The target is a bacterial EthD family reductase.

Target sequence: MVVVSVFYPISGSTFFDMNYYLTSHVPLVQRLLEPMGLRQTTVLRGTASGSGGPPDYYLIADLFFDDAETMGAALAAHGPETQADIAQFTDSAPIIQISEVIDL

Starting nanobody, numbered sequentially along the chain: QVQLQESGGGLVQPGGSLRLSCAASGFTERILADSWVRQAPGEGREWVSTIQRRGGRTYYADSVEGRFTIARDNVKNTLYLLMDSLKSDDTAVYYCARAGWDGLSGFLIYWGQGTQVTVSS

Predicted structure:
């Protein structure tokens, strides 16, 4: 299982429209990617830094796929459209990390 | 220097058929999937179809499902789009795209130059 993690840094950003993100962007992502094998979406809202003080990210979104080929097909088909929508809710430059789930 | 080159476009009447080809060369990274994307005049790009590199699983946009077939020849490193029952709404420039994975550079999408398909009565 692979995960696409999208981090939205607060540093260098002036806004993040949480309402648009939750009511428009997430539904768009799910509508486009679920037919292509997106299994689960998790959104983690930043509340604090572990070292104290404000969080480093507005939020972290995790997109779960069965394997890299399924993820690659989904992102090739719809990645550009979903990335273009980011400007509608933030000027944050997302950091994207792709990870493999390690079963414990 | 990676390259994707489309060919096989042209003028066809409604109900007709075409086969598009996309020749790929110069790729050294892991290839995840290949796609066809089209752009009609004055419109944004519209995804058409995708095939996974491993297993050959295929996906189609609702607007083309049942009429178009994506296929891949791994020996020739060539992607195909078989288009049947063409409609005027299928008129567009068709691009092939390749999704690659490089452990240092991450996820990358490469684009071809495009080939024109015109469906005209």
């Amino acid at each position: 299982m692979v995960v696409v993690s999208v981090f939205y840094p607060i540093s260098g950003s002036t806004f993040f429209d949480m309402n648009y993100y939750l009511t428009s962007h997430v539904p768009l992502v799910q509508r486009l990617l679920e037919p292509m094998g997106l299994r689960q979406t998790t959104v983690l809202r930043g509340t604090a830094s572990g070292s104290g003080g404000p969080p480093d990210y507005y939020l972290i979104a995790d997109l779960f796929f069965d394997d890299a080929e399924t993820m690659g097909a989904a992102l090739a088909a719809h990645g550009p459209e979903t990335q273009a929508d980011i400007a509608q809710f933030t000027d944050s430059a997302p950091i994207i990390q792709i990870s493999e789930v390690i079963d414990l | 220097q990676v390259q994707l080159q489309e060919s096989g476009g042209g003028l066809v009447q409604p109900g007709g058929s075409l086969r598009l080809s996309c020749a790929a060369s110069g790729f050294t990274e892991r290839i995840l999937a290949d796609s066809w994307v089209r752009q009609a005049p004055g419109e944004g790009r519209e995804w058409v179809s995708t095939i996974q590199r491993r297993g050959g699983r295929t996906y189609y946009a609702d607007s083309v499902e049942g009429r178009f077939t994506i296929a891949r020849d791994n020996v020739k490193n060539t992607l195909y789009l078989l288009m049947d029952s063409l409609k005027s709404d299928d008129t567009a420039v068709y691009y092939c795209a390749r999704a690659g994975w490089d452990g240092l550079s991450g996820f990358l999408i490469y684009w071809g130059q495009g080939t024109q398909v015109t469906v005209s009565s």

All structures and binding effects described here are computed predictions, and none has been measured.

The way I see it, F107L, in the binder's CDR3, is a predicted loss for binding. F107 rests against target L75. The leucine keeps that contact and reaches target I98, while binder L32 and W111 pick up target E69 and P80, respectively. These added contacts do not explain the loss. The starting nanobody remains the parent, meaning the best design so far, on which each new mutation is made.

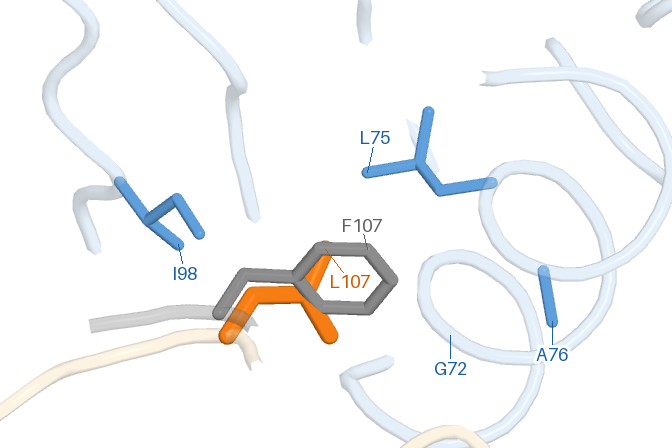
F107L beside target G72, L75, A76 and I98, with the old side chain in gray, the new one in orange and the target's residues in blue. Throughout, dashed lines are the polar contacts of just the one model drawn; only those that persist from model to model count as bonds in the text.

After R30D in CDR1 and W101D in CDR3, the binder is predicted to hold on to the target far more loosely than the parent does. In the parent, R30 forms a salt bridge with target E69, and W101 lies against target I98. The mutant cannot be placed reliably on the target. One aspartate would face a like charge and the other a hydrophobic side chain, so either could be responsible.

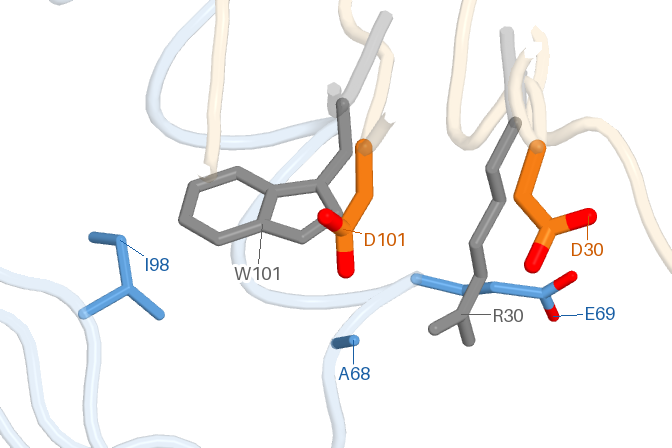
R30D and W101D, shown with target A68, E69 and I98.

It is through W101L and F107L that the binder is next modified, and its predicted affinity holds roughly steady. L101 only grazes target I98, where the tryptophan made fuller contact. L107 stays on target L75, and binder I109 gains target A76. Since F107L alone is a loss, W101L appears to compensate for it, which suggests that the large ring at 101 is dispensable. The parent is unchanged.

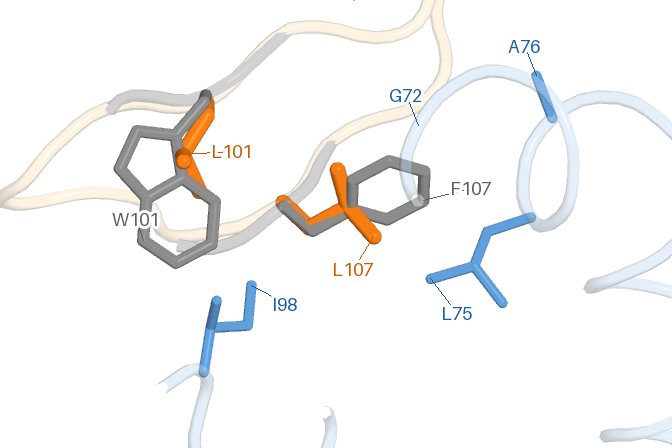
W101L and F107L near target G72, L75, A76 and I98.

Relative to the parent, S35F in CDR1 together with F107M makes the nanobody a much poorer predicted binder. The parent's S35 just brushes target A76 and its F107 leans on target L75, but no dependable bound arrangement emerges for the mutant. A phenyl ring may be too large for the space around the serine, although this design does not separate the two mutations.

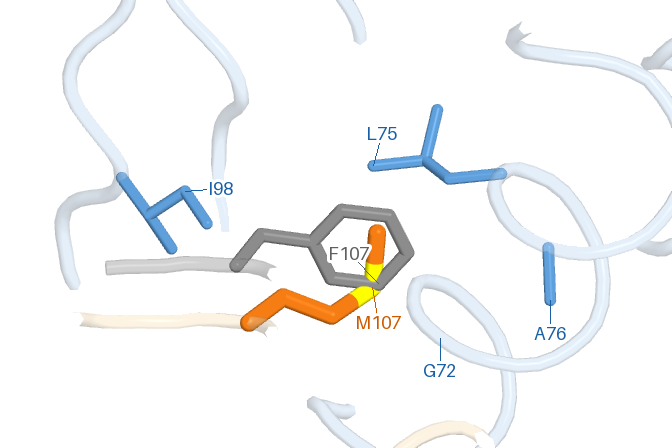
The F107M mutation, drawn with target G72, L75, A76 and I98.

The predicted outcome of Q52G, in CDR2, is a large loss of binding. Binder Q52 lies along target E69 and hydrogen-bonds to target T70. Glycine has no side chain to do either job, and the binder's position on the target becomes uncertain. Because this mutation stands alone, it points directly to the importance of Q52, though added loop flexibility may also contribute.

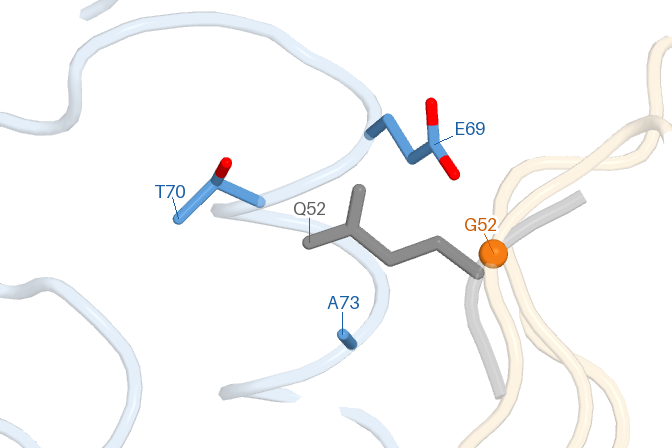
Q52G next to target E69, T70 and A73.

The likely effect of R54Q in CDR2, combined with F107M, is that modelled binding gets weaker. Q54 still touches target E69 but, being neutral, gives up the arginine's salt bridge to it. M107 keeps the phenylalanine's contact with target L75, and binder I109 adds target A76. The missing charge pair is the most plausible cause, although a cost from F107M cannot be excluded.

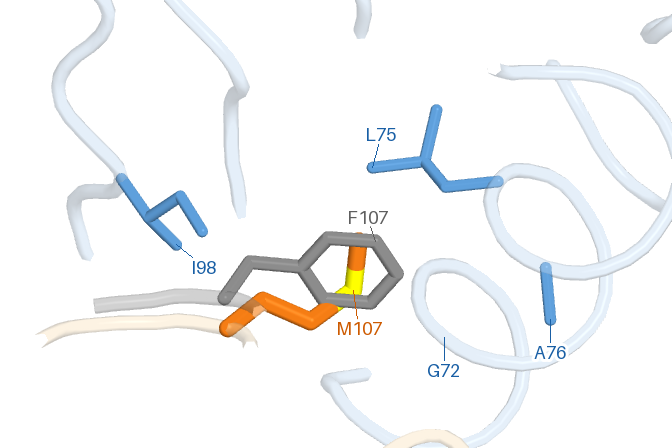
F107M, viewed against target G72, L75, A76 and I98.

As I read the prediction, Y59F in CDR2 with I109T in CDR3 is a large loss for binding. In the parent, Y59 sits against target M36 and I109 against target P80; the mutant has no trustworthy placement. The first mutation removes only a hydroxyl, while the second makes a hydrophobic side chain smaller and more polar. The parent's contacts do not reveal which matters, or why the cost is so high.

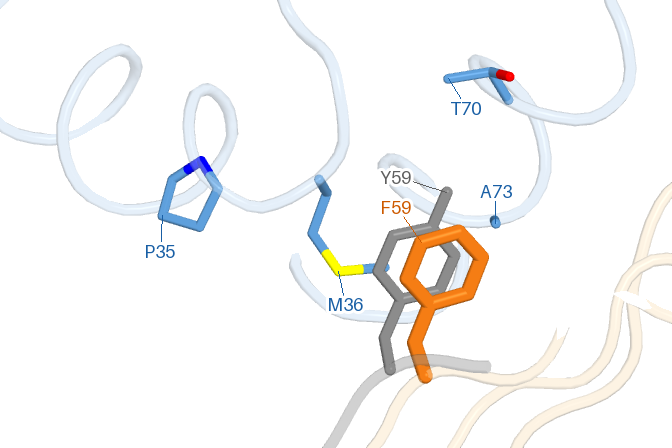
Y59F among target P35, M36, T70 and A73.

After Q52M and the CDR3 mutation L108I, the binder is expected to grip the target much more loosely than the parent does. No clear binding mode is found. Binder L108 has no lasting contact with the target, so suspicion falls mainly on position 52. Methionine is about as long as glutamine and might still lie along target E69, but it lacks the amide that hydrogen-bonds to target T70.

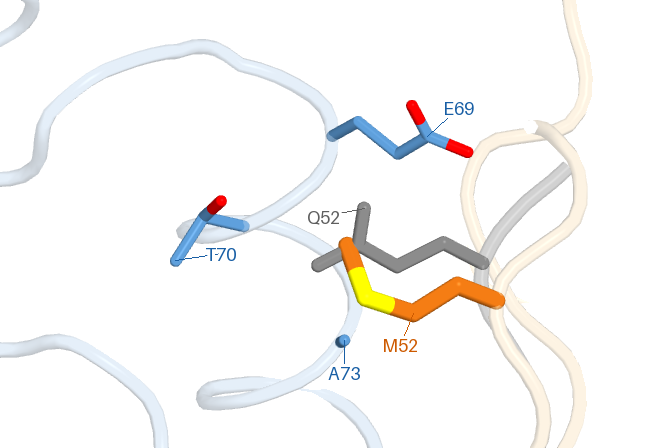
Q52M, shown with target E69, T70 and A73.

With R53Y in CDR2 and A99M in CDR3, the binder's predicted affinity for the target rises. Position 53 makes no consistent target contact as either arginine or tyrosine. A99 only skims target G72 and A76, whereas M99 settles against target L75 and A76, and binder F107 gains target M71. A longer, flexible, nonpolar side chain probably fills space along the target helix that alanine leaves open, though R53Y may help indirectly. This design becomes the parent, and both mutations carry forward.

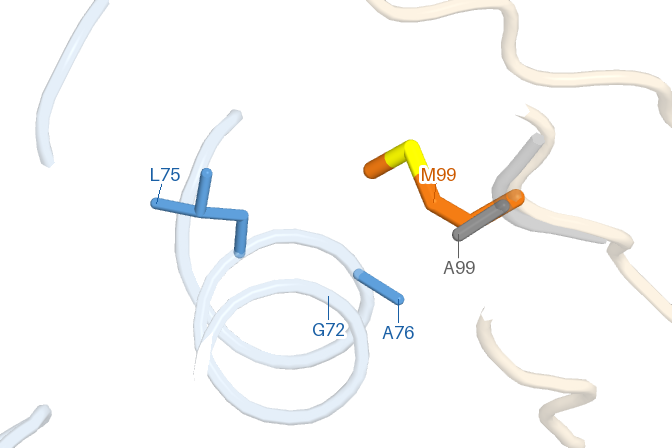
A99M alongside target G72, L75 and A76.

Relative to this new parent, R30H with the CDR2 mutation T50F makes the nanobody a far poorer binder in the prediction. The parent's R30 pairs with target E69 and its T50 meets target A73; the mutant's contacts cannot be read with confidence. Histidine is shorter than arginine and mostly uncharged, and phenylalanine may crowd the close approach to the helix. Either change could account for the loss.

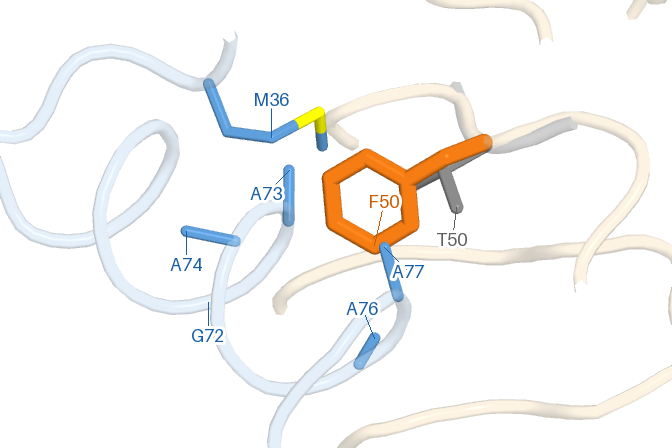
T50F, with the variant overlaid on the parent's pose, near target M36, G72, A73, A74, A76 and A77.

The computed outcome of Q52R is a large loss of binding to the target. The glutamine's contacts with target E69 and T70 give way to a poorly defined complex, even though arginine could in principle pair with the nearby glutamate. Taken with the glycine and methionine designs, this suggests that position 52 needs both the size and the hydrogen-bonding geometry of glutamine.

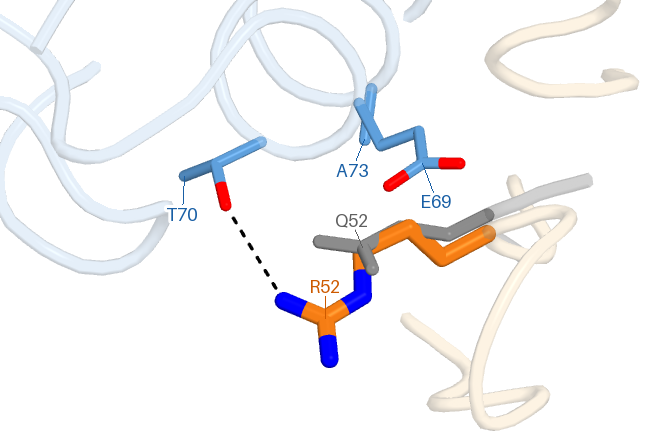
Q52R beside target E69, T70 and A73.

The expected effect of G55S, in CDR2, is that binding gets weaker. G55 has no regular contact with the target. In the mutant, binder S55 and R54 each gain a backbone hydrogen bond with target E69, and binder M99 reaches target G72, but binder R30 loses its salt bridge to that same glutamate. I infer that the new hydrogen bonds do not repay the lost charge pair; serine may also suit the loop's turn less well than glycine.

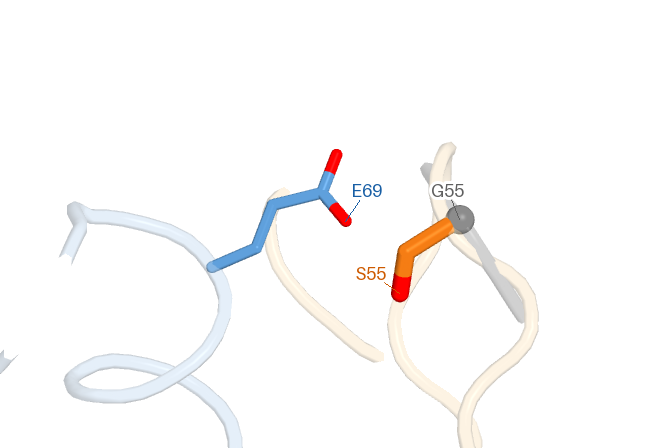
G55S and target E69.

The way I see it, T50L is a large predicted loss for binding. The parent's T50 fits against target A73, and with leucine there the binder finds no convincing seat on the target. This mutation isolates position 50, and it agrees with the design containing T50F. The space facing the target's alanine seems too tight for a larger side chain, even a hydrophobic one.

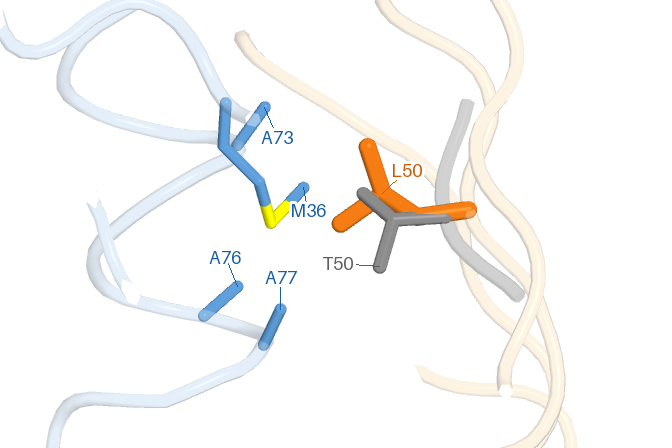
T50L, drawn with target M36, A73, A76 and A77.

After S35N, the binder is modelled as holding the target far more loosely than the parent does. S35 makes only glancing contact with target A76, yet replacing it leaves the complex unresolved. That light contact alone does not explain so large an effect. Both asparagine and the earlier phenylalanine are bigger than serine, so crowding, at the interface or within the nanobody, is a reasonable guess.

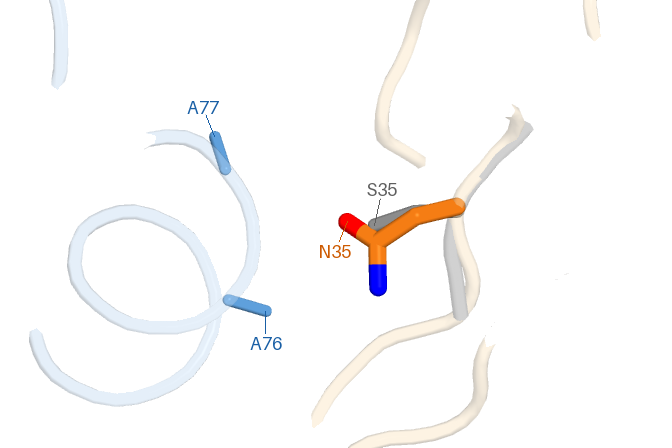
S35N near target A76 and A77.

When the binder is modified through R30G and the CDR3 mutation L104E, its predicted affinity falls sharply. G30 gives up the salt bridge to target E69 and makes no stable contact in its place. Position 104 does not engage the target steadily before or after. The lost bridge is the visible explanation and fits the other designs that disturb R30, although a new negative charge in CDR3 could carry its own cost.

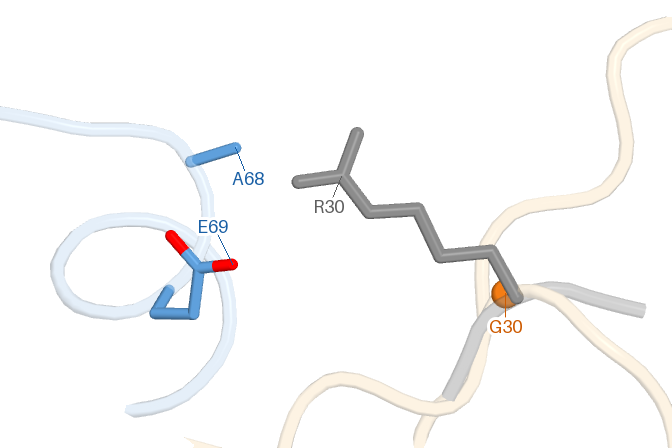
R30G next to target A68 and E69.

Relative to the parent, W101L with I109Q makes the nanobody a better predicted binder of the target. L101 lets go of target I98, which the tryptophan touches. I109 has no persistent target contact in this parent, and Q109 only just reaches target A76. The contacts do little to explain the gain. Shedding exposed hydrophobic bulk may let CDR3 sit more comfortably, but neither mutation can be credited alone. Both carry forward in the new parent.

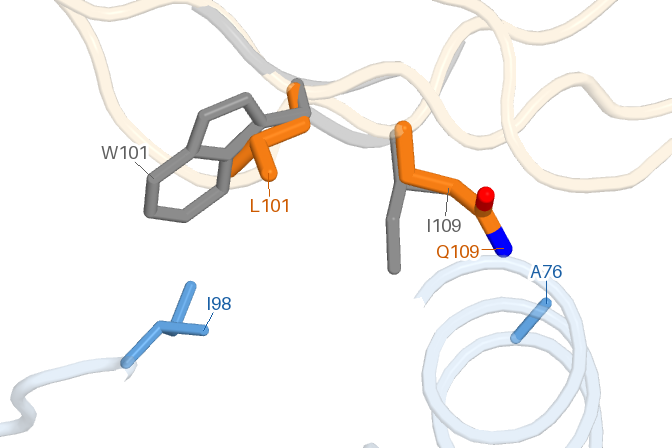
W101L and I109Q, shown with target A76 and I98.

The predicted outcome of M99W with F107V is a large loss of binding. W99 touches target L75 and A76, just as the methionine does, while V107 contacts target I98 in place of the phenylalanine's partner, target L75. A rigid indole may fit the helix less well than a flexible methionine, or a short, branched valine may leave a gap. The parent stays as it is.

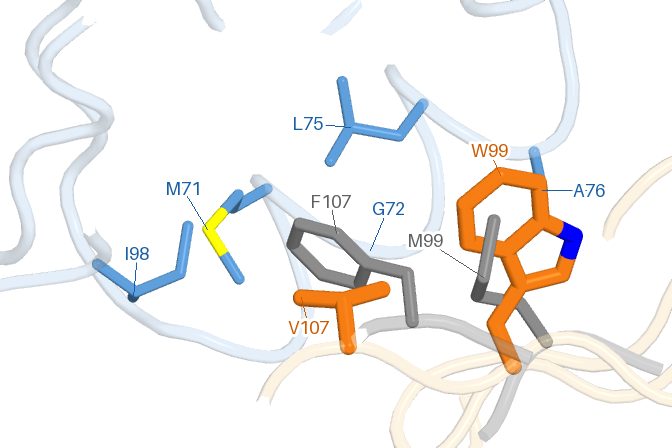
M99W and F107V among target M71, G72, L75, A76 and I98.

The likely effect of F107L on the current parent is that predicted binding gets stronger. Where F107 rests on target L75, L107 lies against target M71 and I98. The same mutation is a loss in the starting nanobody, so its value depends on the rest of the binder. Plausibly, with binder M99 now covering target L75 and W101L having freed target I98, the leucine can take up the neighbouring hydrophobic patch. The mutation is kept.

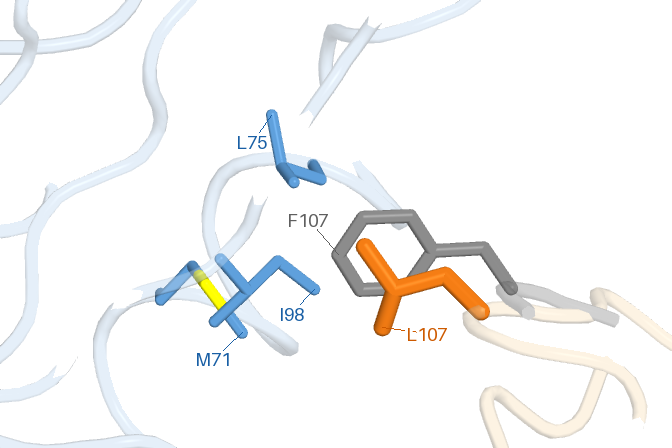
F107L beside target M71, L75 and I98.

This design is the best overall. It carries R53Y, A99M, W101L, F107L and I109Q, it is predicted to bind far better than the starting nanobody, and its interface is modelled with confidence.

Final sequence: QVQLQESGGGLVQPGGSLRLSCAASGFTERILADSWVRQAPGEGREWVSTIQYRGGRTYYADSVEGRFTIARDNVKNTLYLLMDSLKSDDTAVYYCARMGLDGLSGLLQYWGQGTQVTVSS

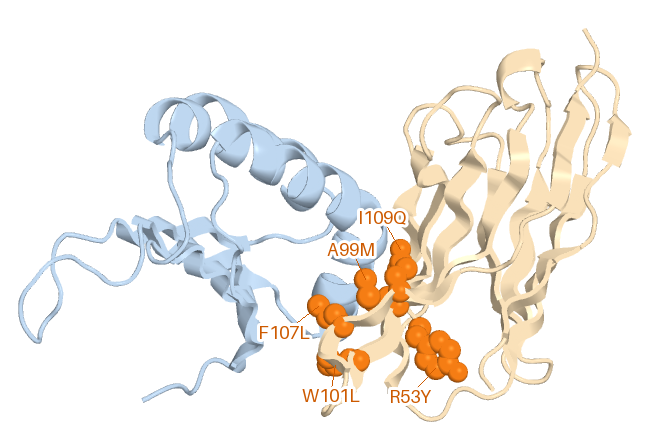
The whole final complex, with the target in pale blue, the binder in pale orange and the side chains that differ from the start as orange spheres.

The predictions favor a binder that covers the target's helical stretch from A68 to H78, with polar contacts at one end and closely fitted nonpolar contacts along the rest. At the polar end, they favor arginines at binder positions 30 and 54, both forming salt bridges with target E69, and glutamine at 52 to hydrogen-bond with target T70. The evidence is most direct for Q52, since the arginines are only ever mutated alongside other positions.

Along the helix, binder L32 covers target A68, E69 and G72, and the small binder residues A33 and T50 meet target A73. The binder's aromatic W47 and Y59 lie against target M36, with W47 also reaching target A77 and H78. Binder L32, A33 and W47 are never varied, so their importance rests on the modelled contacts alone.

In CDR3, the predictions favor medium-sized nonpolar side chains that share out the hydrophobic surface: methionine at 99 for target G72, L75 and A76, and leucine at 107 for target M71 and I98. That leucine helps in a binder that already has M99, L101 and Q109, the last of which ends up against target A76, so these residues are best treated as a set.

The predictions argue against enlarging binder S35 or T50, replacing Q52 or G55, combining tryptophan at 99 with valine at 107, or combining Y59F with I109T. They also disfavor designs that give up a salt bridge to target E69, even when other contacts appear in exchange.